Researcher: The target is the anti-sigma factor antagonist from an Anaerolineae bacterium.

Target sequence: MDNFSVNQAVSGDVAVVTIAGRVDSLTSVTLESELSKAMKEHKKIVLDMKSVEYLSSAGVRAIMKVLQSTQKSGGGVKLASLSKTVSEVLENVGVTQFVQTFSSTDEAVTSF

Starting minibinder: GELEELKEELKETLENLIDIYSIPAILLKKQVKDPKLFRKKAKKLRKNFKKQAKKKSDEYLGDLGEEIRDEYIKKGLKRMKKIENQ

Folding the sequences together gives this model.
């Protein structure tokens, strides 16, 4: 019953992409595809990660690719509602100095 | 066998790490104009990459991963330094 999912919603000119479940080597392919779709319509991306249970190196790579793409188009990616475990993964890899994180989706959206 | 599967998984993980750290190297080059600060941040980025590569190698294969680890660290550092010098 625990499933990986990615759903998109729009708040103004920001795409809010809600991710749930485990982001591993298999599901990161789907995540990258869905983020690519969002980036076709929006330069500003918020990843709502409240329900992310696990984030692999492939998942971190997917996030970094979004950061690179949105920076090239003048937008950005921001992360919201990270669990302690996911936050530690990103901090240990050292990417938090390049990606802003927020406690809520609303704060992330407003920060653009 | 199982050993070969672990070796392939380690290689894939290390390739992902190279990509993960190459993107921040690009961003540092664009964002940090002070040469001394850039060198400091770039050195820390390379150090973190090596630390994570060693951690993953140890997790997958322990001592048996040393050759693969060293190969991919060399590959990753070469790529990052090329970006830094562009």
């Amino acid at each position: 019953m625990d499933n990986f999912s990615v759903n998109q919603a729009v708040s103004g000119d920001v795409a809010v992409v809600t991710i749930a479940g485990r982001v591993d080597s298999l599901t990161s392919v789907t995540l990258e595809s869905e983020l690519s779709k969002a980036m076709k319509e929006h330069k500003k991306i918020v990843l709502d990660m409240k329900s992310v249970e696990y984030l692999s190196s492939a998942g971190v790579r997917a996030i970094m690719k979004v950061l690179q793409s949105t920076q090239k188009s003048g937008g950005g990616v921001k992360l919201a509602s990270l669990s302690k475990t996911v936050s530690e993964v990103l901090e240990n890899v050292g990417v938090t100095q390049f990606v802003q994180t927020f406690s809520s989706t609303d704060e992330a959206v407003t920060s653009f | 066998g199982e050993l070969e599967e672990l070796k392939e998984e380690l290689k894939e993980t290390l390739e992902n790490l190279i990509d993960i750290y190459s993107i921040p190297a690009i961003l540092l080059k664009k964002q940090v104009k002070d040469p001394k600060l850039f060198r400091k941040k770039a050195k820390k980025l390379r150090k973190n990459f090596k630390k994570q590569a060693k951690k993953k190698s140890d997790e997958y294969l322990g001592d048996l991963g040393e050759e693969i680890r060293d190969e991919y660290i060399k590959k990753g550092l070469k790529r990052m330094k090329k970006i830094e010098n562009q």

Modeller: All the structures and outcomes here come from computed predictions, and none is measured.

Researcher: What does K41L do to the binder?

Modeller: It gives a poorer predicted binder than the starting design. Lysine and leucine at this spot on helix 2 both only graze the target's Q97. Elsewhere, the binder's Y21 loses its hydrogen bond to the backbone of target V93, and its D19 and I20 ease away from target R61 and V60. New contacts, including binder Q31 against target F98, apparently don't compensate.

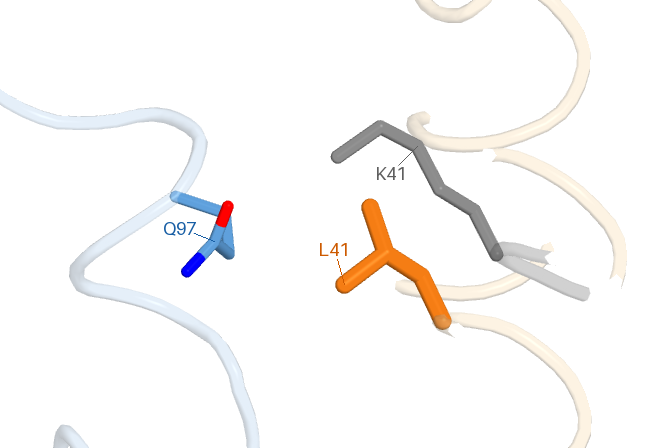
K41L near target Q97, with the old side chain in gray, the new one in orange and the target's residues in blue. Only one of the repeated predictions is pictured each time, with dashes for its possible hydrogen bonds; a bond that most other predictions lack is treated as absent in the text.

Researcher: How does Y21M fare?

Modeller: That mutant is a far poorer predicted binder, with no reliable placement on the target. The tyrosine, on helix 1, lies against target V93 and hydrogen-bonds to its backbone. Methionine has neither the ring nor the hydroxyl, so this mutant alone can't tell us which is missed.

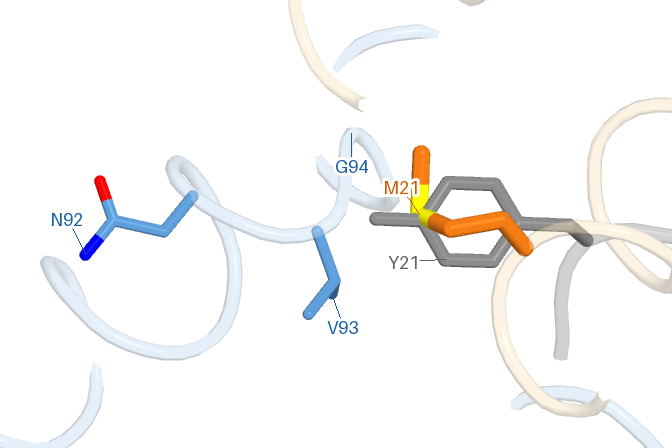
Y21M beside target N92, V93 and G94.

Researcher: And K41R?

Modeller: Predicted binding is about the same, so the lysine stays. Arginine brushes target Q97 just as lightly. Since leucine does worse, a long, positively charged side chain may suit this position, though the direct contacts don't show why.

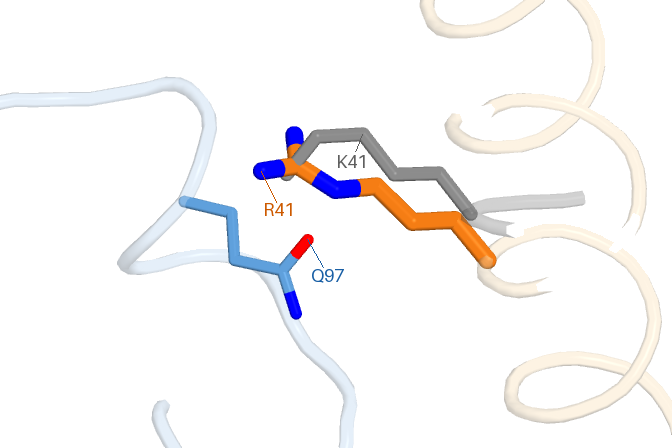
K41R near target Q97.

Researcher: What happens with D19S?

Modeller: It makes a much poorer predicted binder. The aspartate on helix 1 rests against target R61 and forms a salt bridge with it. Serine is shorter and uncharged, and without that pairing the binder has no dependable modelled position. I infer that the bridge helps anchor the helix.

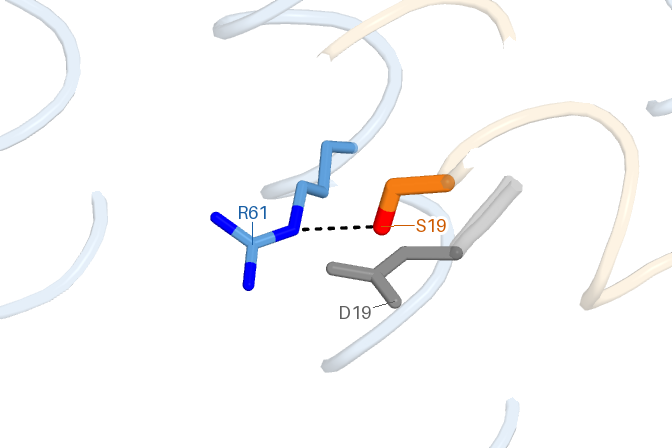
D19S with target R61.

Researcher: What about I20T?

Modeller: The predicted binder is far poorer, and its placement is uncertain. The isoleucine nestles among target S57, V60 and R61. Threonine is also branched, but smaller and polar, so it probably fills that space less well and brings a hydroxyl to a surface that prefers hydrocarbon.

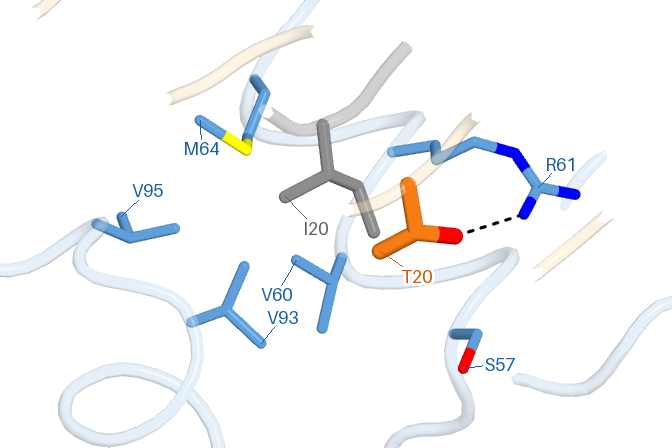
I20T among target S57, V60, R61, M64, V93 and V95.

Researcher: How does A42V compare?

Modeller: This is a far better predicted binder, and it becomes the baseline. Neither alanine nor valine at this helix 2 position keeps a steady contact with the target, so the interface doesn't explain the gain. The larger side chain may firm up the binder's own fold, but that is a guess.

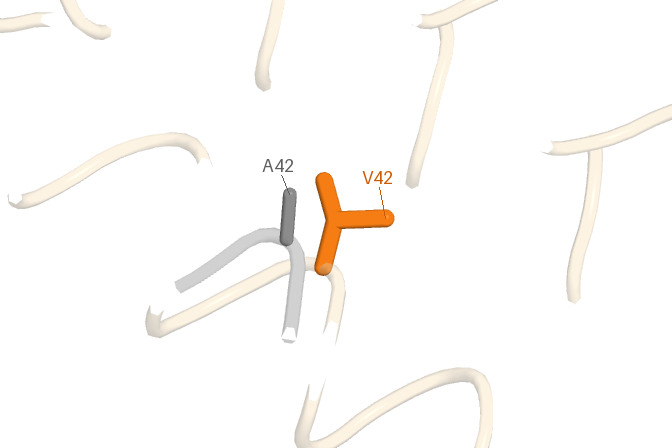
A42V, with no target residue close enough to be drawn.

Researcher: With V42 in place, what does N16D do?

Modeller: It yields a much poorer predicted binder. The asparagine on helix 1 hydrogen-bonds to target S57 and lies against S57 and R61. Aspartate keeps that bond but trades R61 for target A58, while binder I20 gains contact with target V93 and binder Y21 loses its bond to that residue's backbone. A negative charge near an arginine sounds attractive, yet no salt bridge appears here. The neutral amide seems to fit better.

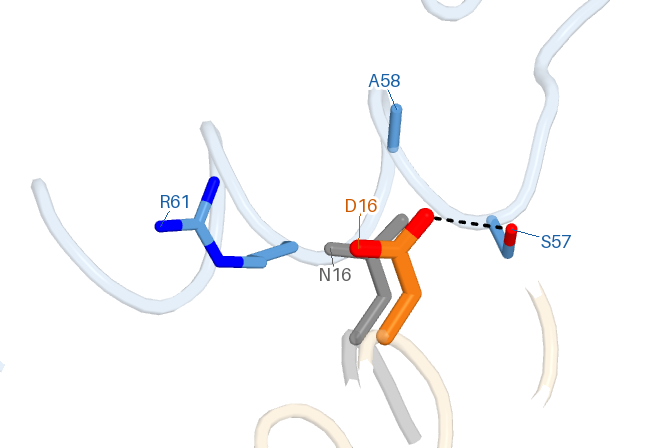
N16D with target S57, A58 and R61.

Researcher: And D19N?

Modeller: Against the baseline it is a far poorer predicted binder, with no trustworthy arrangement of the complex. Asparagine is almost the same size as aspartate but can't form the salt bridge with target R61. Taken with the serine mutant, that points to the charge as what matters.

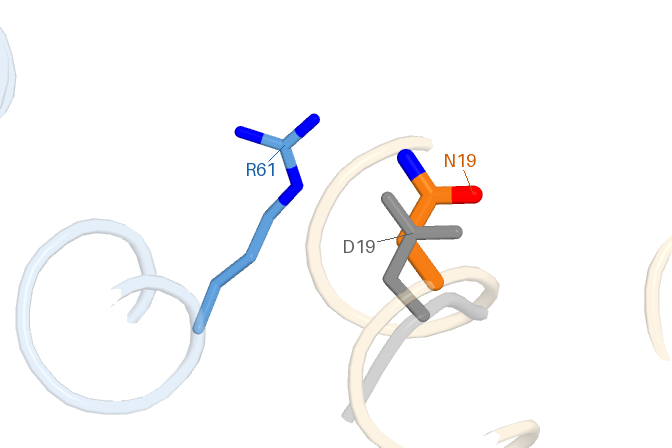
D19N laid onto the earlier design's pose, beside target R61.

Researcher: What comes of N16T?

Modeller: A much poorer predicted binder results. Threonine still touches target S57 and R61, but its hydrogen bond goes to R61 instead of S57. Binder Y21 loses its bond to the target's V93 backbone, and binder I23 slips off target K65, despite gains such as a bond from binder K41 to target Q97. The shorter, branched side chain may seat the helix differently.

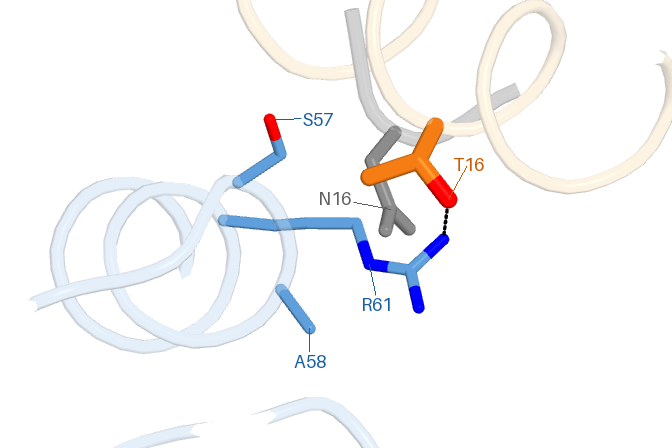
N16T with target S57, A58 and R61.

Researcher: How about L28K?

Modeller: The mutant is a far poorer predicted binder. The leucine on helix 1 sits against target F98, whereas lysine finds no lasting partner. Binder P24 also loses F98, and I23 loses target K65. A charged side chain is probably a bad match for that aromatic surface.

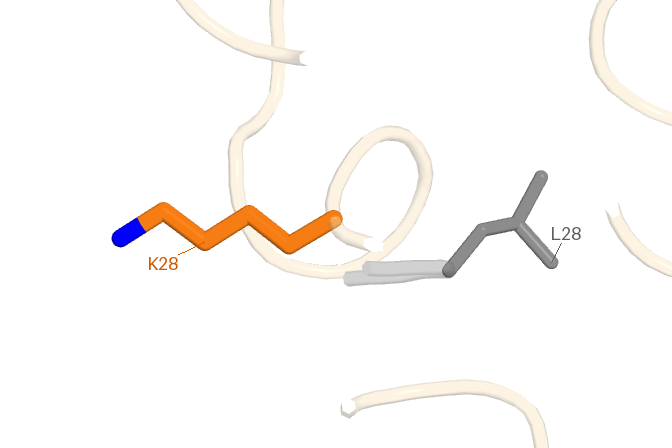
L28K, with the old binder laid onto the new pose and no target residue close enough to be drawn.

Researcher: What is the effect of L27F?

Modeller: It leaves a much poorer predicted binder. In the baseline, this helix 1 leucine touches target L67, and with phenylalanine the complex can't be modelled with confidence. Both are hydrophobic, so I suspect the larger, rigid ring is the wrong shape for the space.

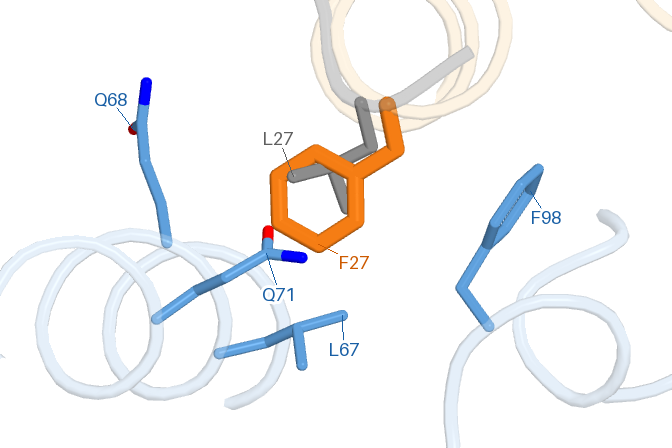
L27F among target L67, Q68, Q71 and F98.

Researcher: And D19Y?

Modeller: That is a far poorer predicted binder. Tyrosine still leans on target R61, but the salt bridge is gone. Binder I20 picks up target M64 and V93, while Y21 loses its backbone bond and I23 its contact with target K65. Every replacement of D19 so far removes the negative charge, and merely touching the arginine seems no substitute.

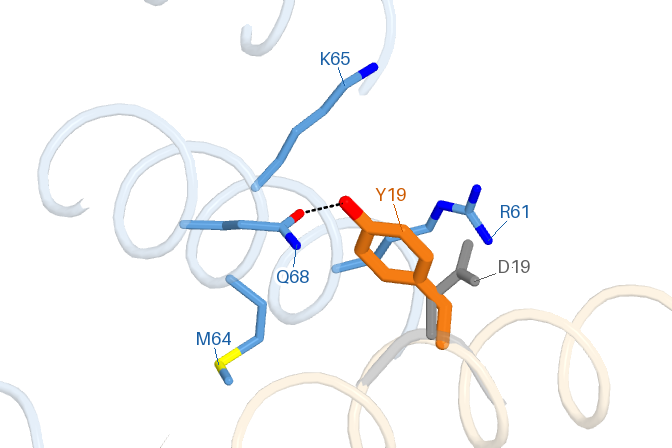
D19Y with target R61, M64, K65 and Q68.

Researcher: What does L28Q give?

Modeller: On this baseline, a much poorer predicted binder. Glutamine stays against target F98 and adds a hydrogen bond to target Q97. However, binder Y21 loses its bond to the target's V93 backbone as I20 comes into contact with V93. The helix may be shifting, so an added hydrogen bond need not mean a better fit.

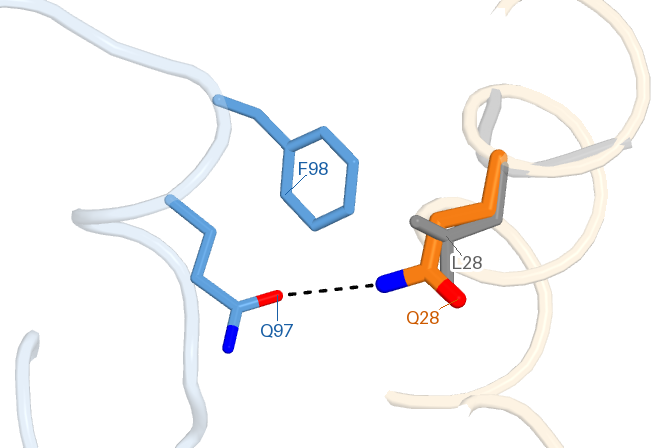
L28Q beside target Q97 and F98.

Researcher: How does L17F turn out?

Modeller: It is a better predicted binder and joins A42V in the baseline. The leucine on helix 1 has no consistent contact with the target, but phenylalanine reaches target S57. The ring probably extends the covered surface next to where binder N16 already binds in the model.

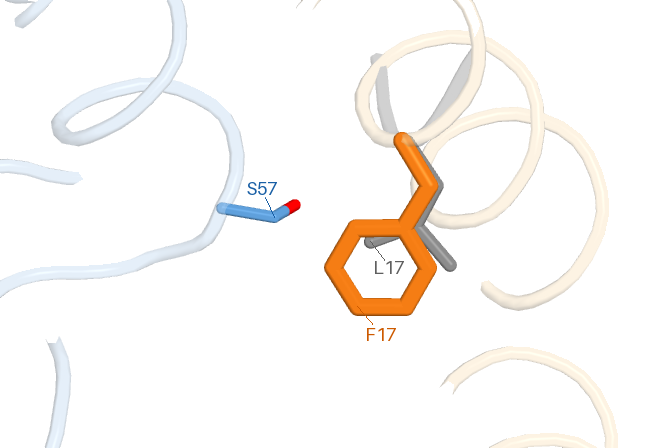
L17F with target S57.

Researcher: What about N16E on that baseline?

Modeller: It produces a far poorer predicted binder that has no convincing position on the target. Glutamate is longer than asparagine and charged, and may be unable to reproduce its fit against target S57 and R61. With aspartate and threonine also faring badly, the position seems to need both asparagine's shape and its neutral amide.

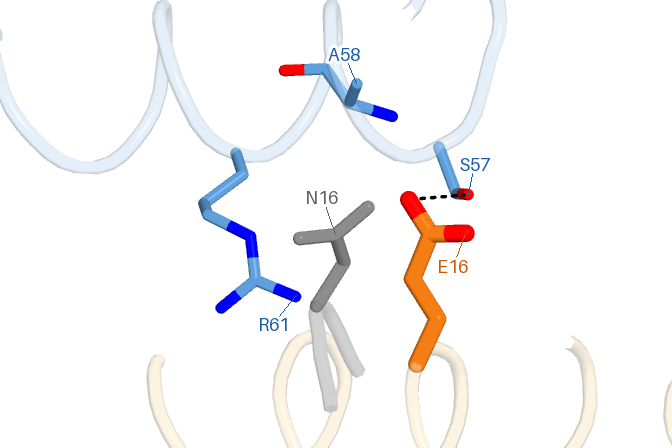
N16E with target S57, A58 and R61.

Researcher: And P24M?

Modeller: We get a better predicted binder, so M24 is carried forward with F17 and V42. The proline on helix 1 touches target M64 and F98. Methionine keeps those and also reaches V93, G94 and V95. Binder I20 trades target S57 for M64, L27 gains target F98, and N48 bonds to the backbone of target N92. The long, flexible side chain probably fills this hydrophobic patch more fully. Removing a proline may also ease the helix, and this mutant can't separate the two effects.

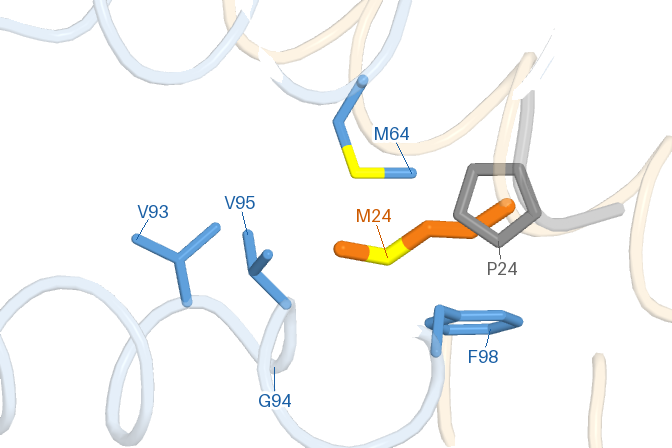
P24M among target M64, V93, G94, V95 and F98.

Researcher: What does L28Q do with F17 and M24 present?

Modeller: Here it is neither a better nor a poorer predicted binder, and the leucine stays. Glutamine lies against target F98 as leucine does, and the other contacts hold. The same mutation was costly earlier, so the added contacts from F17 and M24 may make the binder less dependent on this position.

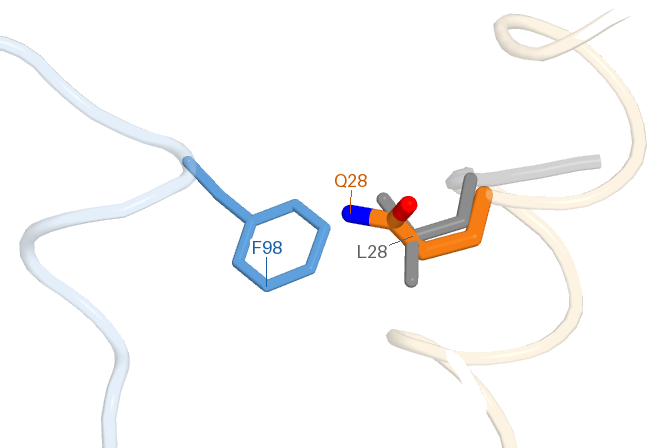
L28Q beside target F98.

Researcher: How does M24H do?

Modeller: Histidine makes it a poorer predicted binder. It keeps target G94 and F98 but loses M64, V93 and V95. Hydrogen bonds to the target's backbone also go, from binder Y21 and N48 to V93 and from binder Q52 to N92. A stiff, polar ring seems less able than methionine to settle into the hydrophobic patch.

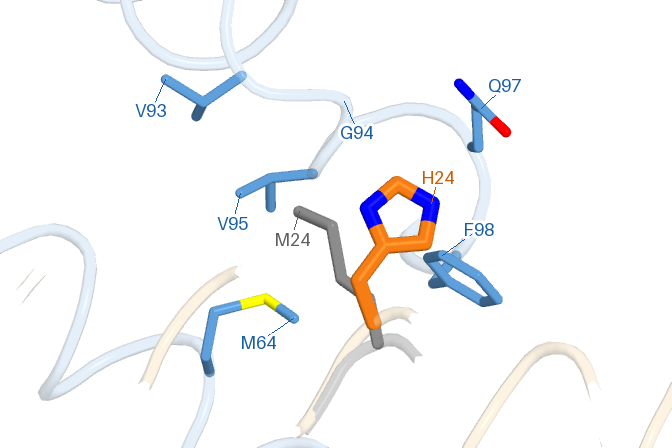
M24H among target M64, V93, G94, V95, Q97 and F98.

Researcher: And Y21F?

Modeller: Predicted binding is essentially unchanged, and the baseline keeps tyrosine. Phenylalanine still rests on target V93, though it can't hydrogen-bond to the backbone. Set beside the methionine mutant, this suggests the ring matters more than the hydroxyl, although the baselines differ. It also cautions against blaming earlier setbacks on that lost bond alone, since the loss may simply mark a shifted helix.

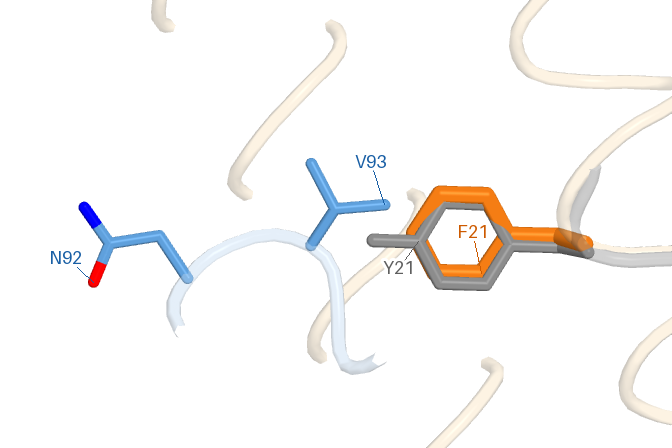
Y21F beside target N92 and V93.

Researcher: Which design comes out best overall?

Modeller: L17F/P24M/A42V, a far better predicted binder than the starting design, with a confidently modelled interface.

Its sequence is: GELEELKEELKETLENFIDIYSIMAILLKKQVKDPKLFRKKVKKLRKNFKKQAKKKSDEYLGDLGEEIRDEYIKKGLKRMKKIENQ

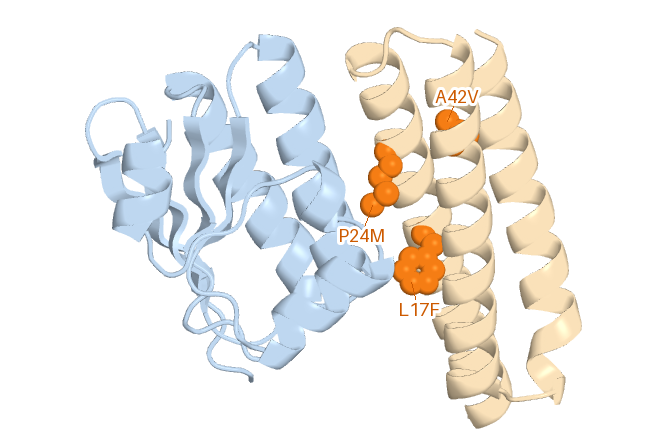
The whole final complex, with the target in pale blue, the binder in pale orange and the side chains of L17F/P24M/A42V as orange spheres.

Researcher: So what does this target want from a binder?

Modeller: The predictions favor a helix with polar anchors beside a closely fitted hydrophobic face. The anchors are asparagine at binder position 16, bonded to target S57, and a negative charge at 19, paired with target R61. Phenylalanine at 17 adds contact with S57.

The favored face has isoleucine at 20 against target V60, R61 and M64, an aromatic ring at 21 on V93, and flexible methionine at 24 spanning M64, V93 to V95 and F98. Leucine suits 27, by target L67, Q71 and F98, and is the safest choice at 28, on F98. Valine is favored at 42 despite making no steady contact.

Binder E12, I23, L45, N48 and Q52 also meet the target, the last two by bonding to the backbone around its N92, but no mutant tests them directly.

The predictions argue against replacing N16, neutralizing D19, losing the ring at 21, putting a bulky ring at 27 or placing leucine at 41. They also disfavor threonine at 20, histidine at 24 and lysine at 28, all polar side chains on the hydrophobic face, while glutamine at 28 is tolerated only once F17 and M24 are present.